Researcher: The binder covers a patch of helices and loops on a bacterial 2-oxoglutarate-dependent ethylene/succinate-forming enzyme, where prolines and other nonpolar residues lie among charged side chains.

The target sequence is: MDVPLIDIAGLPDDPVAIEGVARACEQWGFFKVTGHGIDDSLVDDFMSAMRTFFEQPEPLRQSVLRSRENPMGYYDRELTKNTPDWKQVFDYGIDLADPGTHVPSRWPALPGFRETMIAWFDACTGVSFRLLGALEVSLDVRPGTLARSFRPVHTSFVRLNYYPPCDDPAPEDSGTVVERGLLGVNRHTDAGALTVLVQDDVASLQVNRDGIWHTVQPDKRALVINAGDMLQVWSNDRFKAAEHRVLARDTAERFSAPYFFNPAFETNCVPLGVSSAEAVYNPVNWGHFRTARADGDYADYGEEIQISQFRKR

The starting minibinder, 63 residues long, is: SYEDLDDEDREDFLEFLDRVIRFYFRRFGPKYGFTNFEDFYDDMLDDIDYFYELWSYVRRRRR

Backbone model:
Amino acid sequence: MDVPLIDIAGLPDDPVAIEGVARACEQWGFFKVTGHGIDDSLVDDFMSAMRTFFEQPEPLRQSVLRSRENPMGYYDRELTKNTPDWKQVFDYGIDLADPGTHVPSRWPALPGFRETMIAWFDACTGVSFRLLGALEVSLDVRPGTLARSFRPVHTSFVRLNYYPPCDDPAPEDSGTVVERGLLGVNRHTDAGALTVLVQDDVASLQVNRDGIWHTVQPDKRALVINAGDMLQVWSNDRFKAAEHRVLARDTAERFSAPYFFNPAFETNCVPLGVSSAEAVYNPVNWGHFRTARADGDYADYGEEIQISQFRKR
Amino acid sequence: SYEDLDDEDREDFLEFLDRVIRFYFRRFGPKYGFTNFEDFYDDMLDDIDYFYELWSYVRRRRR
């Protein structure tokens, strides 16, 4: 089984694409999109620039090393739910300091790299706003209701992922509890609204649906989209923030880059399109939630925050 | 910004506004108490900067 494939060329006002996106968010929390509008040349340039960065000598990569004071940049000891991942990362946002982080992105001394990364960020932002509009329609709320949480600023960022070949990969058919071996990324949900992912041709991304792990098959002409925790809150559980993971591979390296579409730091996320009596969540402050989630990812400071903690009793 | 568009781009943006806001009117107009398109259109123009940005993303993929 593979996730749905949806042509979004007709968004924002294509009722077939809108229905397809909504159904995919309900049934899977994951889907692939064609008609996304990103030129093949930009995809190729972005993927090439990402590979070039991770191929640089250690001193260049270390020149943009993440720190406690600035979480943007390069890191090779990332955690998911306090468990090590078999990958290296580089995080960046647009050249503006995000209100929630208050730190700028850092750029390696590579000709053209920053320009390509910014072009990619902007392209993914466009895809994300088009999808958000479709989701507003599906939630039966006034157009712009969700978009206001992302304008004039938002806390979105891109993560470049490099997965080196792994000597001890977890089996591809592992259940939810992985008994042996390493994963590229341990199982998790994304914290924000939407994720726009580009990946190479190495099939390693898996999504959980009803207790079964499905491989998200690479498709050169598609981007992978998934719903995050805030979208599940906004939709009052109608849309799923699906749990997913990335396998490590013994003979193949893999590159991928999620763009995390996240609202403004001060946003309070509440269920939309439902009465107060029907709402199943207390308000979730995005700045609080992302900060608590990042503490668990960066250092082992206790249990990772989950939206289940915000359910009304 | 919208005001800086040349005639061709301005016409394209206005066609986009009409098409998208008519789509929204059919879906949401009566729900929000609007009985005619012109009043709904004027109401949606409070968010013209949002529509301009959305149009710019759609327009870019054609170029």

Modeller: Every structure and binding outcome here is computed, and none is measured. Each design is compared with the baseline, the best design up to that point.

Researcher: Explain what F28L/Y32F/D46E does to binding.

Modeller: It enhances predicted binding, and this design becomes the baseline. In binder helix 1, Leu28 keeps the phenylalanine's packing against target Asp140 and Pro143 but gives up Val137 and Val141. Phe32, lacking the hydroxyl, loses a hydrogen bond to the backbone of target Arg142 and rests against both Val141 and Arg142. In helix 2, Glu46 grazes that arginine, whereas Asp46 has no lasting contact. Binder Met44, Asp47 and Tyr50 gain contacts with target Arg142, Arg151 and Gly144, respectively. The binder may fit this loop better, but no single mutation can take the credit.

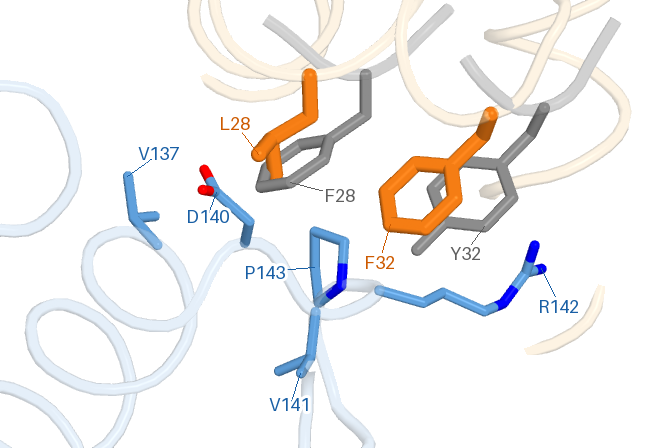
F28L and Y32F beside target Val137 and Asp140 to Pro143, with old side chains gray, new ones orange and target residues blue. In every panel, a dashed line is a polar contact in that particular model; the text follows the consensus of the predictions, so the two can differ.

Researcher: Can the R60I variant out-bind the baseline?

Modeller: No, it is predicted to tie, so the baseline stays. Neither arginine nor isoleucine at this helix 3 position steadily contacts the target. The salt bridge from binder Asp47 to target Arg148 disappears without evident cost.

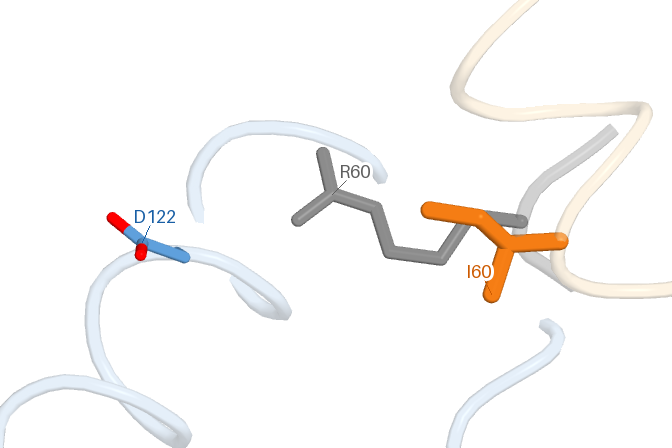
R60I shown with target Asp122.

Researcher: What would you expect F23M/R27M/L28Y to do to binding strength, if anything?

Modeller: Probably weaken it greatly, so it is set aside. In helix 1, Met23 keeps the contacts with target Asp13, Pro15 and Ile18, and Met27 still meets Val137. Tyr28 reaches more of the target than leucine does, hydrogen bonding to the backbone of Glu136, Val137 and Val141. Binder Tyr50 trades packing against target Arg151 for a hydrogen bond to Glu136. These contacts do not readily explain so large a predicted loss.

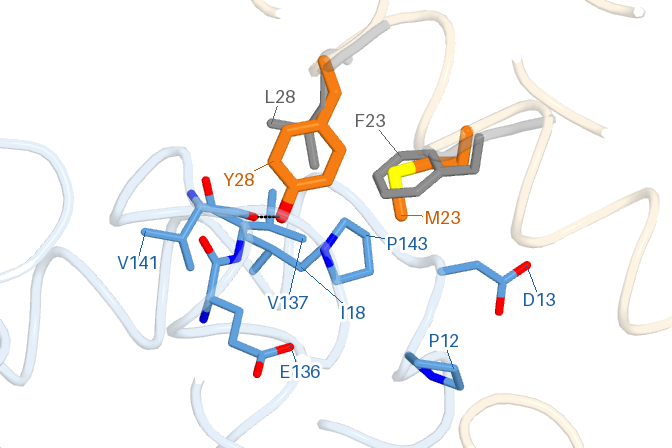
L28Y and F23M with target residues including Asp13, Ile18, Glu136, Val137 and Val141.

Researcher: Relative to the baseline, is R19I/L28F/R61K a tighter or a looser binder?

Modeller: Looser, by prediction, and the baseline stands. In helix 1, Ile19 cannot make arginine's salt bridge to target Asp13, and Phe28 gains target Val137 but loses Pro143. In helix 3, Lys61 keeps target Gly37 but drops the packing and backbone hydrogen bond with Ala9. Binder Lys31 and Phe32 also lose some packing. The missing charge pair may contribute, though it is not isolated here.

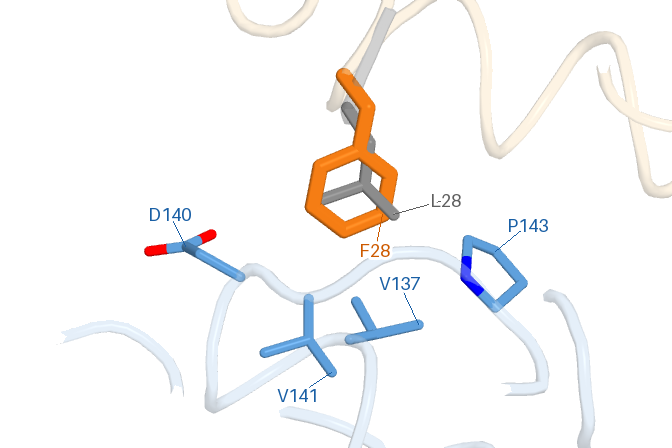
L28F beside target Val137, Asp140, Val141 and Pro143.

Researcher: If the baseline acquires F23I/D47H/E53K, which direction would binding move?

Modeller: Sharply downward, the prediction says, so these are dropped. The variant cannot be placed reliably on the target, leaving only the old contacts to reason from. Binder Phe23 lies against target Asp13, Pro15 and Ile18. Binder Asp47, in a loop, and Glu53, in helix 3, both pair with target Arg151. Removing those acids and putting a lysine near that arginine is plausibly costly, as is losing the aromatic ring.

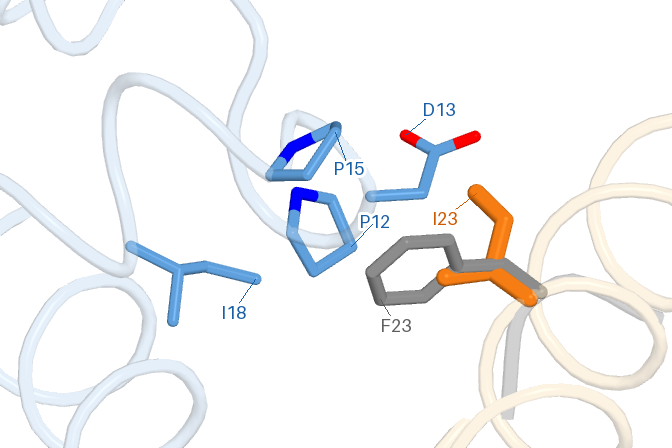
F23I laid onto the baseline's pose, with target Pro12, Asp13, Pro15 and Ile18.

Researcher: Say Y57V/V58W/R60V goes into the binder. Gain, loss, or no real change?

Modeller: A predicted loss, so the baseline holds. All three sit in helix 3. Tyr57 covers target Gly126 and Phe129, while the shorter valine meets Gly126 and Arg130. Trp58, like the valine it replaces, only brushes target Leu11 and Pro12, and position 60 stays out of contact. Binder Tyr50 again swaps target Arg151 for Glu136. Lost aromatic packing against Phe129 is one possible cause.

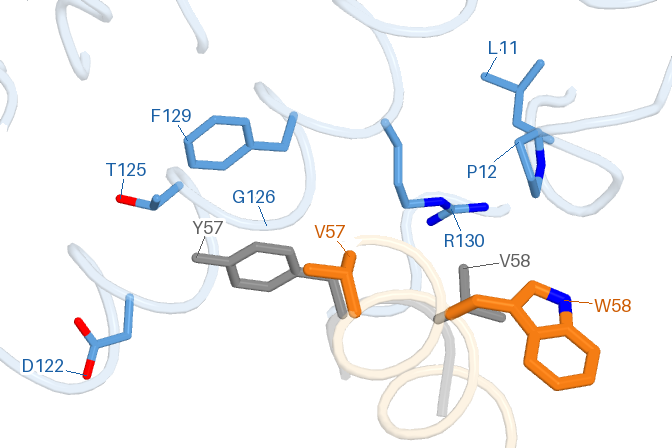
Y57V and V58W with target residues including Leu11, Pro12, Gly126, Phe129 and Arg130.

Researcher: Explain the effect of R19N/K31Q/D47Y on binding.

Modeller: It severely impairs predicted binding and is not kept. No dependable bound arrangement emerges. In the baseline, binder Arg19 pairs with target Asp13, binder Lys31 with target Asp140, and binder Asp47 with target Arg148 and Arg151. All the replacements are neutral, which suggests that complementary charges matter collectively, although the bulk of tyrosine could also interfere.

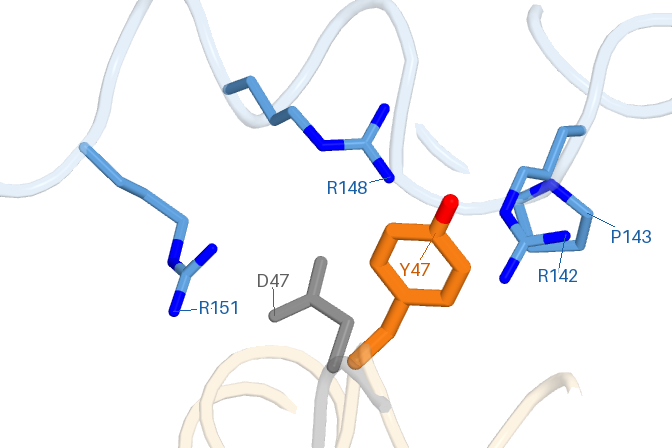
D47Y laid onto the baseline's pose, with target Arg142, Pro143, Arg148 and Arg151.

Researcher: Can R63H out-bind the baseline?

Modeller: No, the prediction is a tie, and Arg63 stays. The binder's last residue has no stable target contact in either form. Elsewhere, binder Tyr57 gains packing against target Arg130, and binder Asp47 loses its bridge to target Arg148.

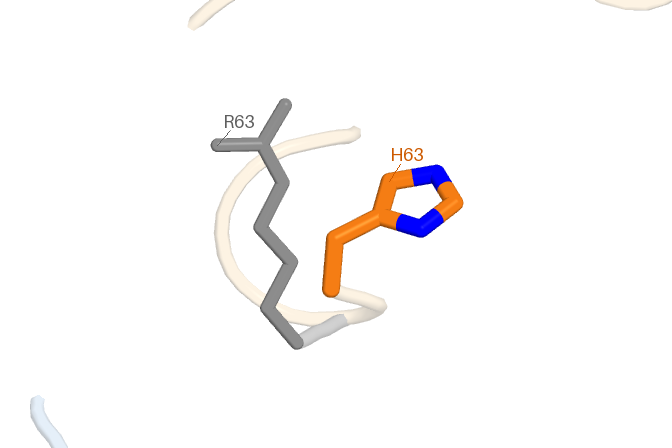
R63H, with no target residue near enough to be drawn.

Researcher: What would you expect from R63Y, if anything?

Modeller: Probably nothing; modelled binding is about level, so the baseline is unchanged. Tyrosine just reaches target Asp39, where arginine makes no steady contact, but so light a touch seems to add little. Binder Asp47 again lets go of target Arg148.

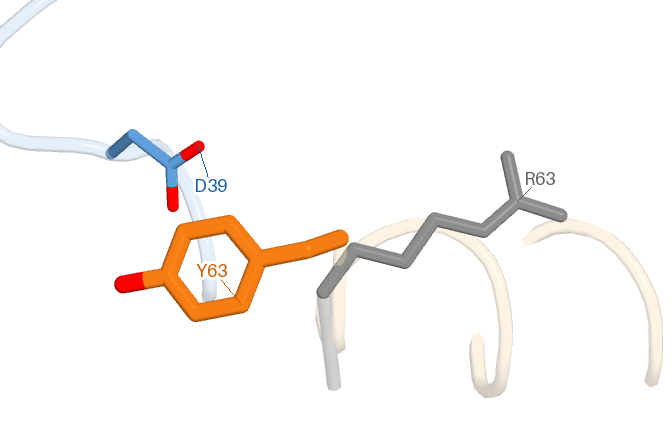
R63Y beside target Asp39.

Researcher: Is L28Y/Y50L/R60K tighter or looser than the baseline?

Modeller: Much looser in the prediction, so it is discarded. Tyr28 packs against target Val137 and hydrogen bonds to its backbone, but leaves Pro143. In helix 3, Tyr50 spans target Pro143, Gly144, Ala147 and Arg151, whereas leucine keeps only Arg151. Position 60 remains free. Binder Asp47 loses its bridge to target Arg151, and binder Lys31 its packing against target Asp140. Withdrawing both positions 28 and 50 from Pro143 may be part of the cost.

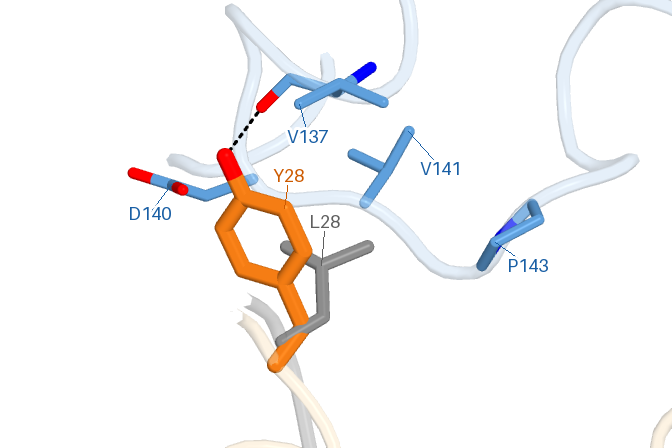
L28Y beside target Val137, Asp140, Val141 and Pro143.

Researcher: Suppose the baseline acquires Y24W/L28R/Y50L. Which way would binding move?

Modeller: Far downward, as modelled, and the baseline remains. In helix 1, Trp24 keeps tyrosine's contacts with target Val137 and Pro143. Arg28 adds a salt bridge to target Asp140 and a hydrogen bond to the Val137 backbone, but loses Pro143. Leu50 only skims target Gly144 and Ala147. Binder Leu54 gains target Phe129, while binder Arg19 loses packing against target Asp13 and binder Asp47 its bridge to target Arg151. The new polar contacts apparently cannot offset the losses, though Y50L is never seen alone.

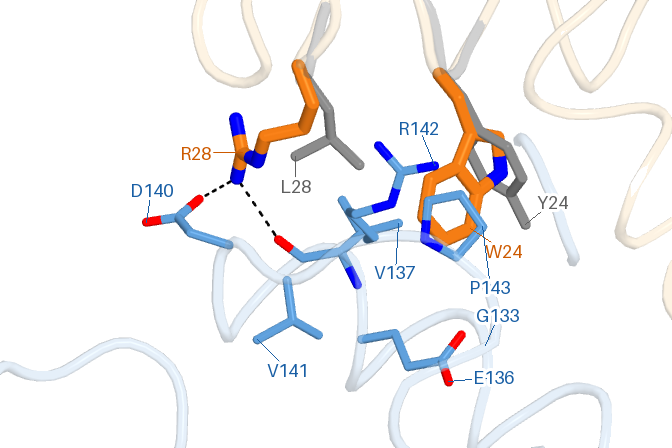
L28R and Y24W with target residues including Glu136, Val137, Asp140 and Pro143.

Researcher: Say the binder carries R19L/D43N/R63K. Gain, loss, or no real change?

Modeller: A computed loss, so none is carried forward. Leu19 gives up the salt bridge to target Asp13 and hardly reaches it. In helix 2, Asn43 keeps its backbone hydrogen bond to target Arg142, but aspartate's salt bridge becomes a hydrogen bond. Position 63 stays out of contact. Binder Phe32 gains packing, while Arg27 and Tyr50 lose some. The neutralized charge pairs are a likely cause, but their shares cannot be separated.

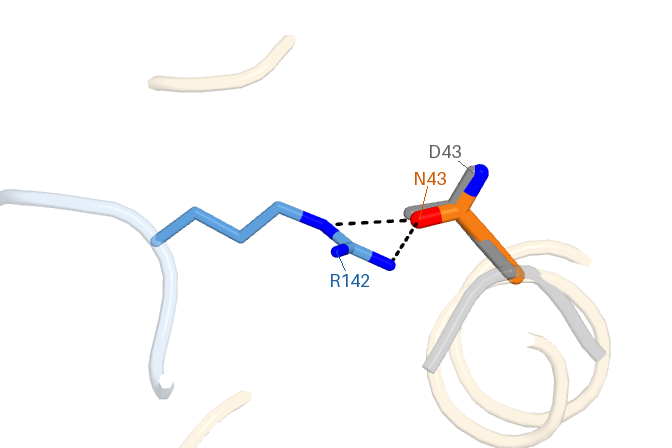
D43N beside target Arg142.

Researcher: Explain what R61A does to binding.

Modeller: It enhances predicted binding and gives the new baseline. In helix 3, Arg61 packs against target Ala9 and Gly37 and hydrogen bonds to the Ala9 backbone, but its positive charge sits near target Arg130. Alanine only lightly touches target His36, Gly37 and Arg130. Binder Tyr57 now packs against that arginine, and binder Asp47 loses target Arg148. This mutation acts alone, and relief of charge repulsion plausibly outweighs the lost contacts. That fits the earlier Lys61 design, which keeps the charge.

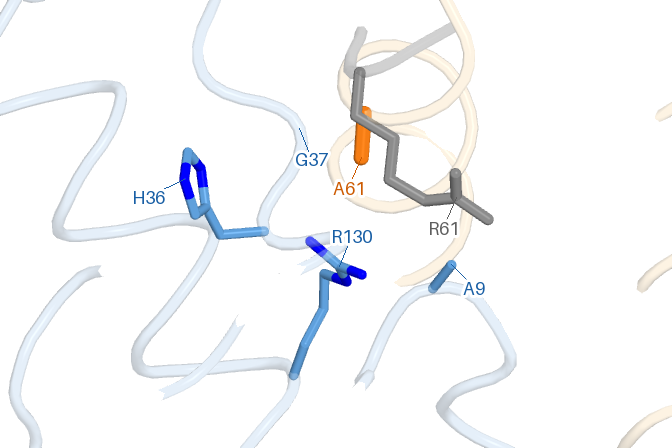
R61A with target Ala9, His36, Gly37 and Arg130.

Researcher: Can R19K out-bind this baseline?

Modeller: No, it ties in the prediction, so Arg19 stays. Lysine preserves both the packing and the salt bridge with target Asp13. Since the designs with isoleucine, asparagine or leucine here all fare worse, albeit with other mutations, positive charge seems to be the useful feature.

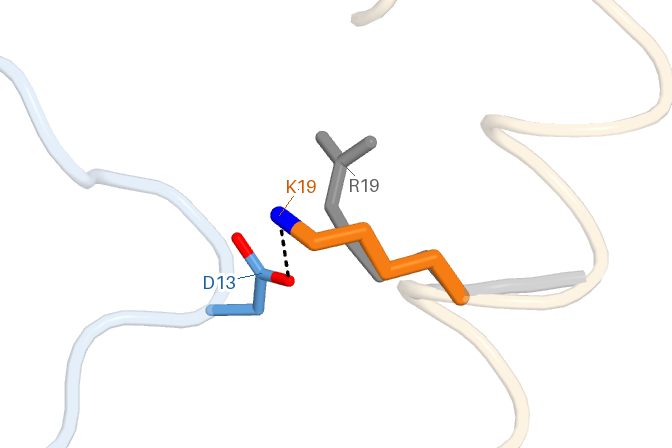
R19K beside target Asp13.

Researcher: What would you expect K31R to do to binding strength?

Modeller: Probably nothing, going by the prediction, and Lys31 is retained. Arginine at this helix 1 position still lies against target Asp140 but lacks lysine's salt bridge. That bridge may be dispensable while the packing and a nearby positive charge remain.

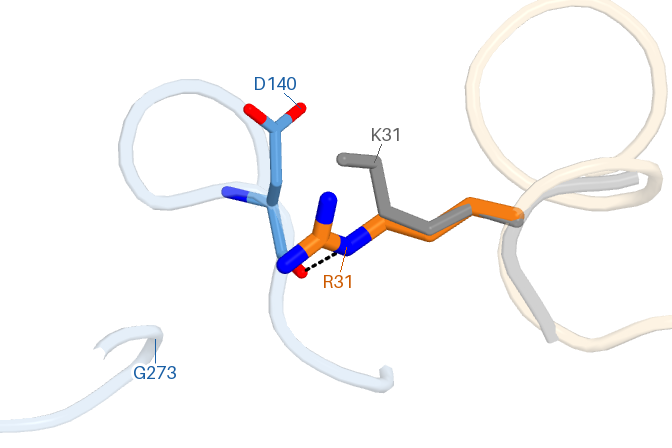
K31R with target Asp140 and Gly273.

Researcher: Relative to the baseline, is V20E/F51L/Y57P tighter or looser?

Modeller: Far looser, as predicted, with no trustworthy placement on the target, so it is rejected. In the baseline, binder Val20 sits against target Pro12 and Asp13, where glutamate would bring like charges together. Binder Phe51 only grazes target Pro143. Binder Tyr57 covers target Thr125, Gly126, Phe129 and Arg130, and proline would remove its aromatic ring and could distort helix 3. Any of these might contribute.

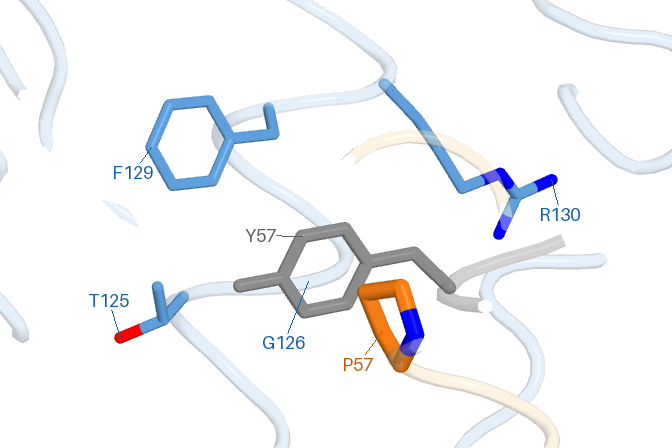
Y57P with target Thr125, Gly126, Phe129 and Arg130.

Researcher: Which design is best overall?

Modeller: The one carrying F28L/Y32F/D46E/R61A. It is predicted to bind far better than the start, with a confidently modelled interface.

Its sequence is: SYEDLDDEDREDFLEFLDRVIRFYFRRLGPKFGFTNFEDFYDDMLEDIDYFYELWSYVRRARR

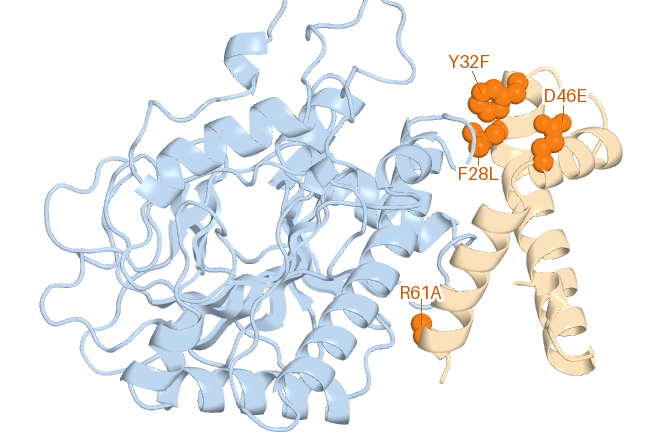
The whole final complex, with the target pale blue, the binder pale orange and side chains that differ from the start as orange spheres.

Researcher: What does this target want from a binder?

Modeller: The predictions favor nonpolar packing bordered by complementary charges. Binder Phe16, Val20, Phe23 and Leu54 cover the target's Pro12 to Ile18 region. Binder Tyr24, Leu28, Phe32 and Met44 surround the target loop bearing Pro143, with leucine apparently preferable to larger residues at 28. Tyrosines at binder positions 50 and 57 offer broad faces to the target around Ala147 and Phe129, respectively.

Around that packing, they favor positive side chains at binder 19 and 31, facing target Asp13 and Asp140, and acids at binder 43, 47 and 53, facing target Arg142 and Arg151. Most of these preferences are inferred from combined mutations. The clearest single result favors small, neutral alanine at binder 61, while the lone substitutions at 60 and 63 make little difference.

The predictions argue against placing positive charge beside target Arg130, neutralizing several charge pairs together, shrinking the tyrosines at binder 50 and 57, putting proline in helix 3, or trading packing on target Pro143 for extra polar contacts.